# Minibinder mutants against a very short patch repair endonuclease

This site on a bacterial very short patch repair endonuclease posed a mixed chemical problem. An exposed strand edge offered backbone hydrogen bonds, a neighbouring helix offered nonpolar surface, and acidic and basic side chains lay close together around both. All structures and outcomes here are model predictions, plausible but untested.

Target sequence: MPRLPTTPQRSYNMSRIRAKDTKPELFLRKALWAKGIRYRTHAKDLPGKPDMVIRKYGLAIFVDGEFWHGHRWEETQHIIKSNRDFWIPKIERNMKRDSEVNASLAAMGYTVFRFWEHDIRKNLNKCINQIMLYLETAEKGRLPYPPDY

Starting binder: QRPRPRYVIQVDQDEGGEPYLILTRYDPEGRERRFRFNDDEDPESVLRGMPEEDREFVRRFLEVFRRRRQ

The 70-residue binder paired its first strand with the target's and laid its second helix against the target's surface. Each mutant was compared with the template, the best design up to that point.

## Asp12→Pro

This first-strand mutation was predicted to be strongly deleterious. Asp12 had hydrogen-bonded to target His71 and rested against Trp116, but the mutant could not be placed reliably. Proline cannot make that side-chain bond and may have distorted the strand.

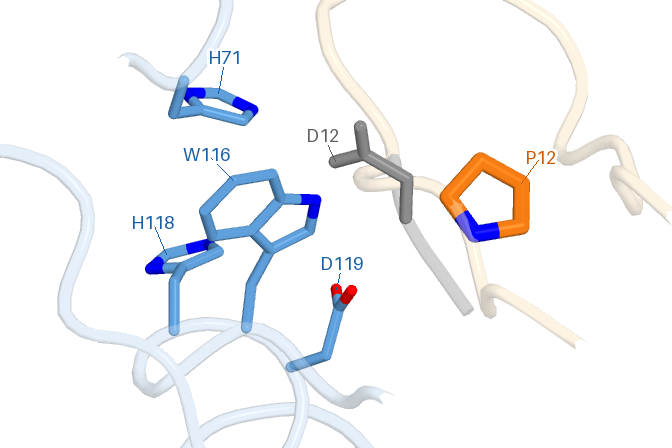
Asp12→Pro near His71, Trp116 and Asp119, with the old side chain gray, the new one orange and target residues blue. Only one of the repeated predictions is pictured each time, with dashes for its possible hydrogen bonds; the text counts only contacts that most of the models share.

## Val11→Phe

The mutation was predicted to be neutral and was not kept. On the first strand, valine had touched target Phe115, Asp119 and Cys127. Phenylalanine met Phe113, Phe115 and Gln130 and made a backbone bond to Arg114. Losses elsewhere, including binder Asp39's salt bridge to target Lys126, may have offset these gains.

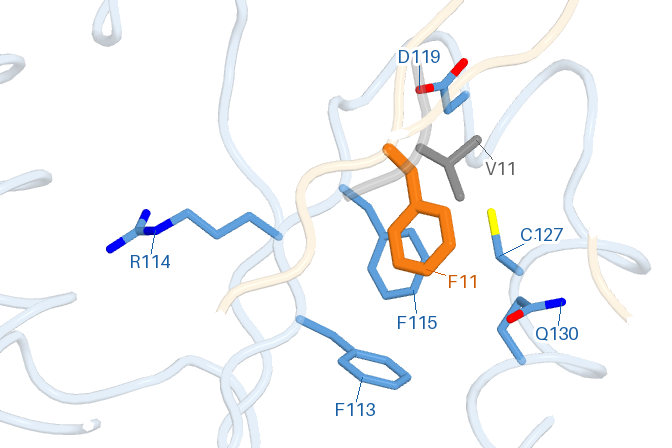
Val11→Phe among target Phe113, Phe115, Cys127 and Gln130.

## Val11→Pro + Asp12→Glu + Gln13→Arg

This mutant scored below the template. Pro11 retained only target Phe115, although Glu12 hydrogen-bonded to His71 and Trp116, and Arg13 turned glutamine's hydrogen bond with Asp119 into a salt bridge. Reduced packing could have outweighed the polar gains, but no single mutation could be blamed.

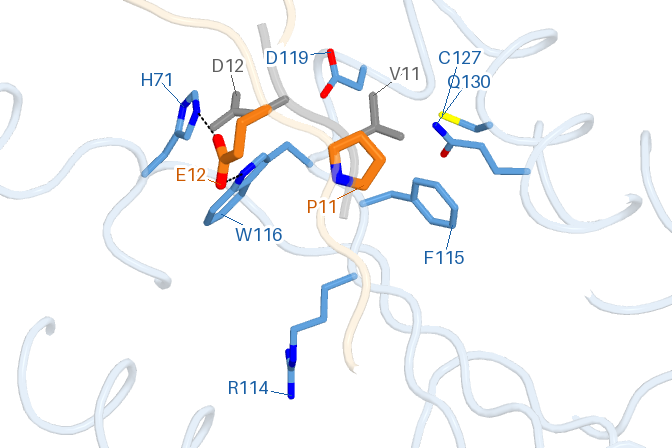
Val11→Pro + Asp12→Glu near target His71, Phe115 and Trp116.

## Glu15→Asp

The shorter loop residue gave a poorer predicted binder. It kept the salt bridge to target Arg72, but binder Gln13 left target His118 and Asp119 for Asn123, suggesting an indirect cost.

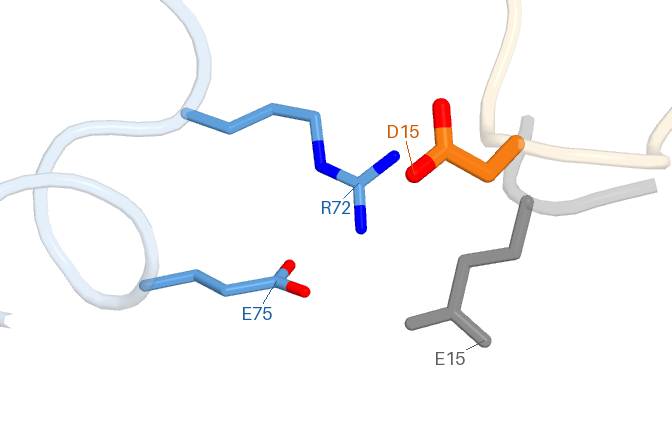
Glu15→Asp beside target Arg72 and Glu75.

## Val11→Asp + Gly17→Asp

The pair was far inferior by the score, and no dependable complex emerged. Gly17, on the second strand, had made no lasting target contact. A carboxylate replacing Val11 would face target Phe115 and the acidic Asp119, a plausible mismatch that was not tested alone.

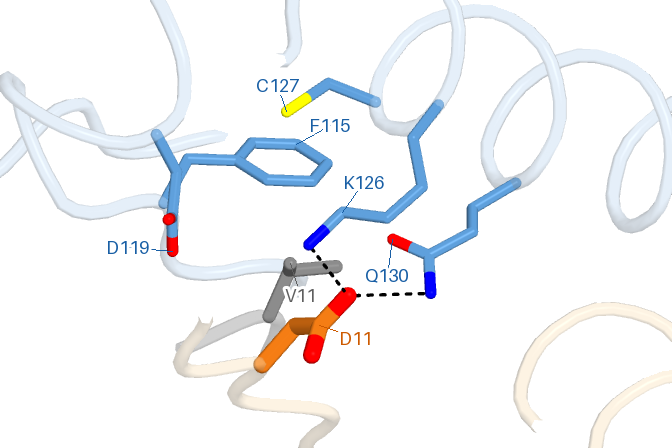
Val11→Asp near target Phe115, Asp119 and Cys127.

## Glu53→Gln

This mutant was expected to be a much weaker binder. Glu53, in the second helix, had only grazed target Pro144, and glutamine made no persistent contact. The contacts did not explain so large a drop.

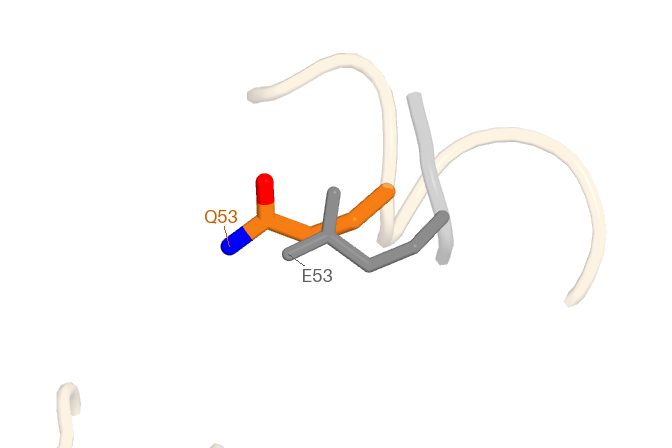
Glu53→Gln, with no target residue near enough to draw.

## Tyr26→Ile + Arg68→Gln

The double mutant scored above the starting design and became the template. On the second strand, Ile26 kept tyrosine's contacts with target Asn102 and Ala106. In the terminal loop, where arginine had found no stable partner, Gln68 hydrogen-bonded to target Asn129 and the Lys126 backbone. A neutral amide may suit that lysine's surroundings better, though either mutation could have contributed.

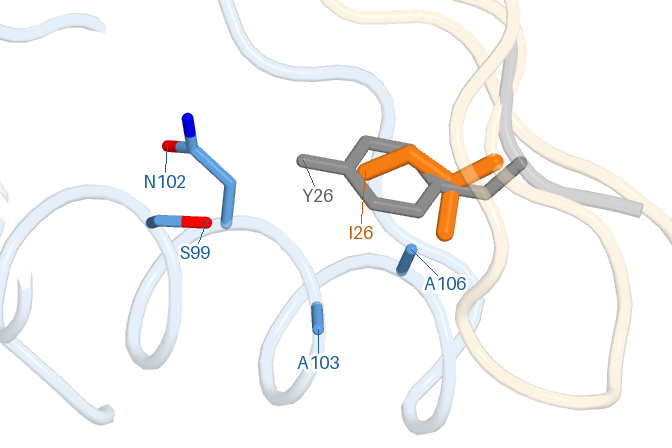
Tyr26→Ile beside target Asn102, Ala103 and Ala106.

## Ile9→Leu

This conservative first-strand mutation was predicted to be strongly deleterious. Leucine retained the backbone bonds to target Val112 and Arg114 and the contact with Phe113, and also reached Gln130. However, binder Pro5 and Arg6 lost contacts with target Tyr145, Pro146 and Asp148. Isoleucine's β-branching, which favors strands, may have helped position this segment.

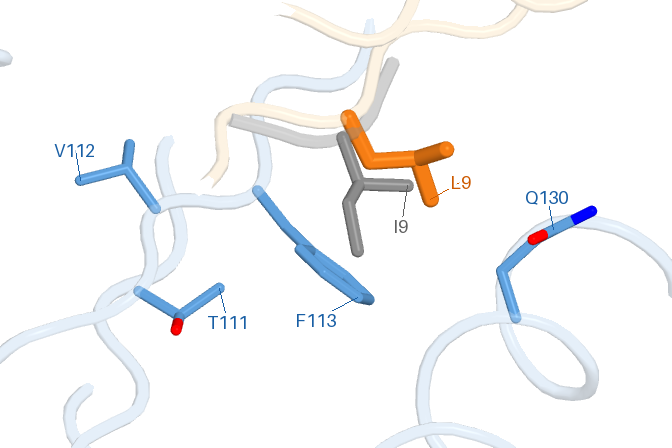
Ile9→Leu near target Val112, Phe113 and Gln130.

## Glu15→Phe + Pro19→Tyr + Arg69→Gln

The combination was inferior by the score. Phe15 replaced an acid near target Glu75 and lay against Arg72 and Glu75. Second-strand Tyr19 traded proline's contact with target Lys126 for a hydrogen bond to Asn123, while loop residue Gln69 bonded to Lys126. Binder Pro5 and Arg6 again lost their hold on the target's tail, possibly outweighing these additions.

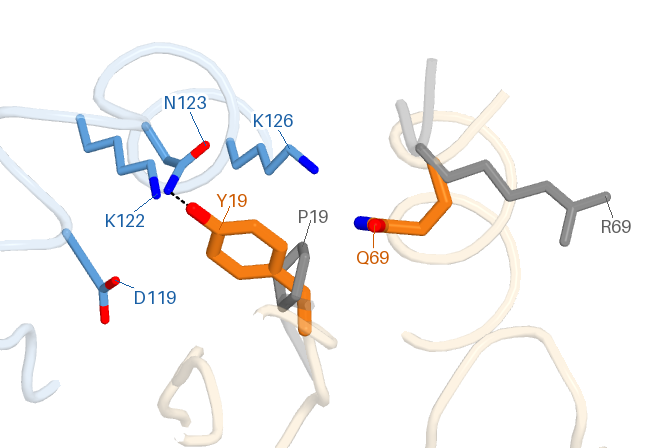
Pro19→Tyr + Arg69→Gln near target Asn123 and Lys126.

## Pro5→Ile + Phe57→Ile + Arg69→Gln

This mutant scored far below the template and had no trustworthy binding geometry. Loop residue Pro5 had rested on target Tyr145, helical Phe57 had covered Thr137, Leu143 and Pro144, and Arg69 had brushed Lys126. Losing the aromatic ring may have left a gap, but its effect was not isolated.

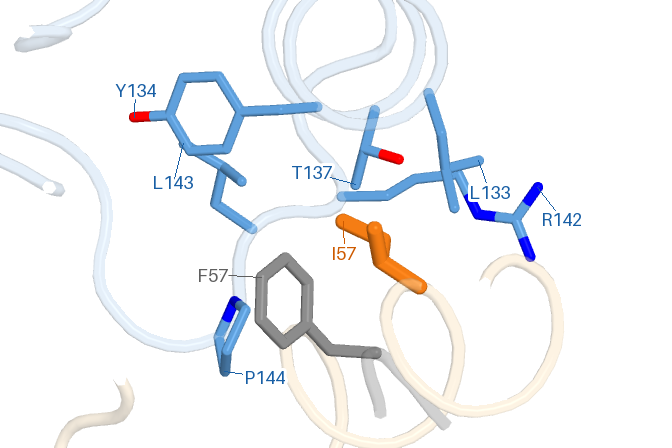
Phe57→Ile laid onto the earlier design's pose, near target Thr137, Leu143 and Pro144.

## Glu15→Asp with Ile26 and Gln68 present

On this template, too, the mutant was a poorer predicted binder. Glutamate had sat near target Glu75, and aspartate only skimmed Arg72. Binder Gln13 again exchanged target Asp119 for Asn123, strengthening the inference that the shorter side chain disturbed its neighbour.

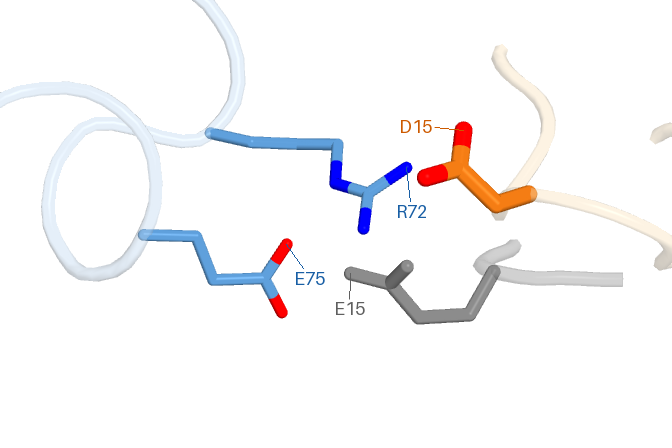
Glu15→Asp near target Arg72 and Glu75.

## Arg60→Pro

This mutation was predicted to be beneficial and was carried forward. Both side chains touched target Leu133, but proline removed a positive charge close to target Arg142. Relief of that repulsion may have outweighed proline's usual cost within a helix.

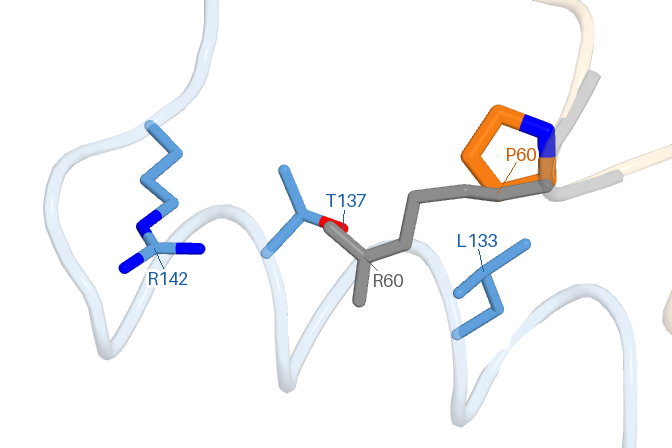
Arg60→Pro beside target Leu133 and Arg142.

## Arg2→Pro + Arg4→His + Gln10→Arg

The triple mutant was superior by the score and became the template. In the opening loop, position 2 remained free and His4 kept the contact with target Tyr145. First-strand Arg10 retained glutamine's packing on target Arg114, reached Trp116 and formed a salt bridge with Asp64. That bridge plausibly compensated for the like charge of Arg114, although credit could not be divided among the mutations.

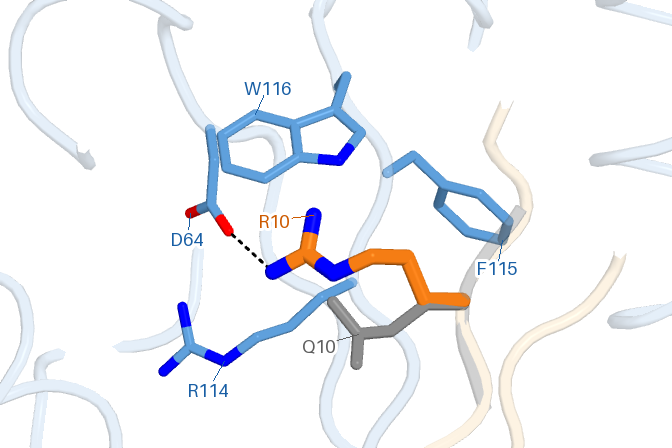
Gln10→Arg among target Asp64, Arg114 and Trp116.

## Pro3→Thr + Arg6→Gln

The pair scored level with the template and was not kept. Loop position 3 remained clear of the target. On the first strand, Gln6 still touched target Ala106 and Gly109, added Tyr110, and hydrogen-bonded to Thr111 instead of the Gly109 backbone, apparently an even exchange.

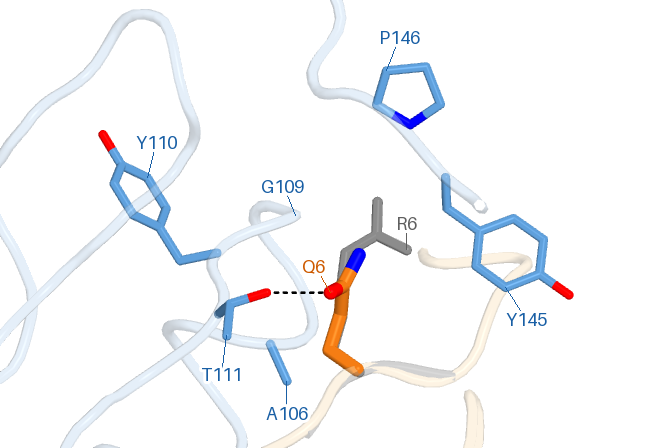
Arg6→Gln near target Ala106, Gly109, Tyr110 and Thr111.

## Asp12→Arg + Asp39→Leu

A much weaker binder was expected from this pair. Arg12 kept the bond to target His71 but lost Trp116 and brought positive charge near Arg72. Leu39, in a loop, gave up the salt bridge to target Lys126. Binder Val11 and Gln13 also lost contacts, and either charge change could have been responsible.

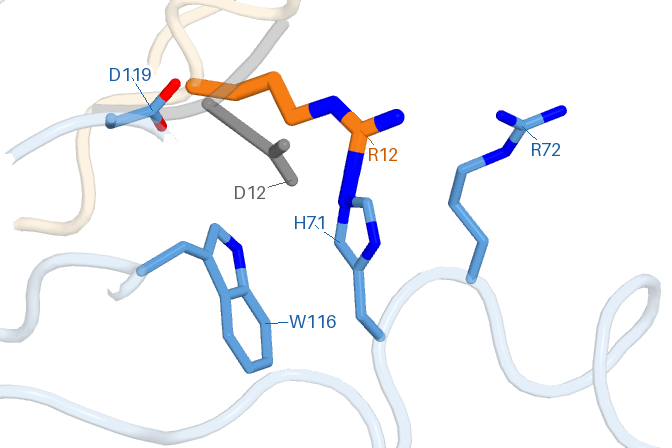
Asp12→Arg near target His71, Arg72 and Trp116.

## Arg6→Gln

Alone, this mutation was predicted to be neutral, leaving the template unchanged. Glutamine preserved the hydrogen bond to the target's Gly109 backbone and added contacts with Tyr110 and Thr111. Positive charge therefore seemed dispensable here on this template.

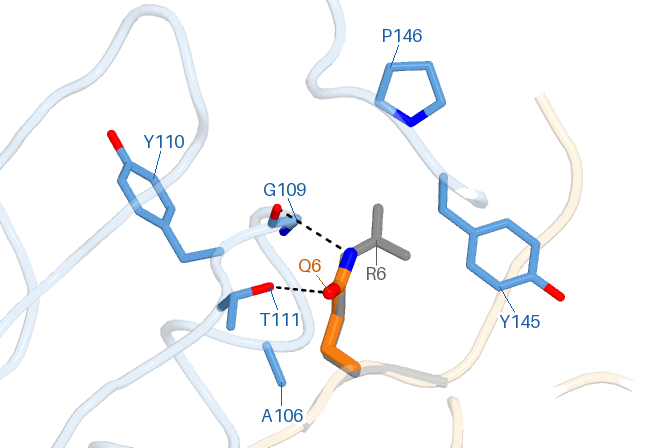
Arg6→Gln beside target Gly109, Tyr110 and Thr111.

## The best design and the target's preferences

The best design carried Arg2→Pro + Arg4→His + Gln10→Arg + Tyr26→Ile + Arg60→Pro + Arg68→Gln. It was a far better predicted binder than the start, with a confidently modelled interface.

Final sequence: QPPHPRYVIRVDQDEGGEPYLILTRIDPEGRERRFRFNDDEDPESVLRGMPEEDREFVRPFLEVFRRQRQ

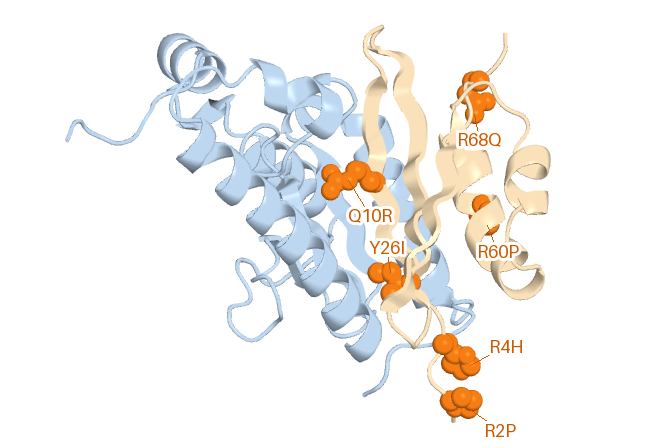
The final complex, with the target pale blue, the binder pale orange and mutated side chains as orange spheres.

The predictions favored a strand paired through binder Tyr7 and Ile9 with target Val112 and Arg114, with isoleucine preferred to leucine at 9 and a hydrophobic residue at 11. The best design set Arg10 against target Asp64, Asp12 against His71 and Trp116, and Gln13 against Asp119. Binder Phe57, Phe61, Val64 and Phe65 supplied nonpolar cover from target Lys126 to Pro144, with uncharged proline favored at 60. Position 6 accepted arginine or glutamine.

The predictions argued against proline at 12, shortening Glu15 and neutralizing Glu53. Less certainly, because other mutations accompanied them, they disfavored proline or an acid at 11, arginine at 12, and the loss of Asp39's charge or Phe57's ring.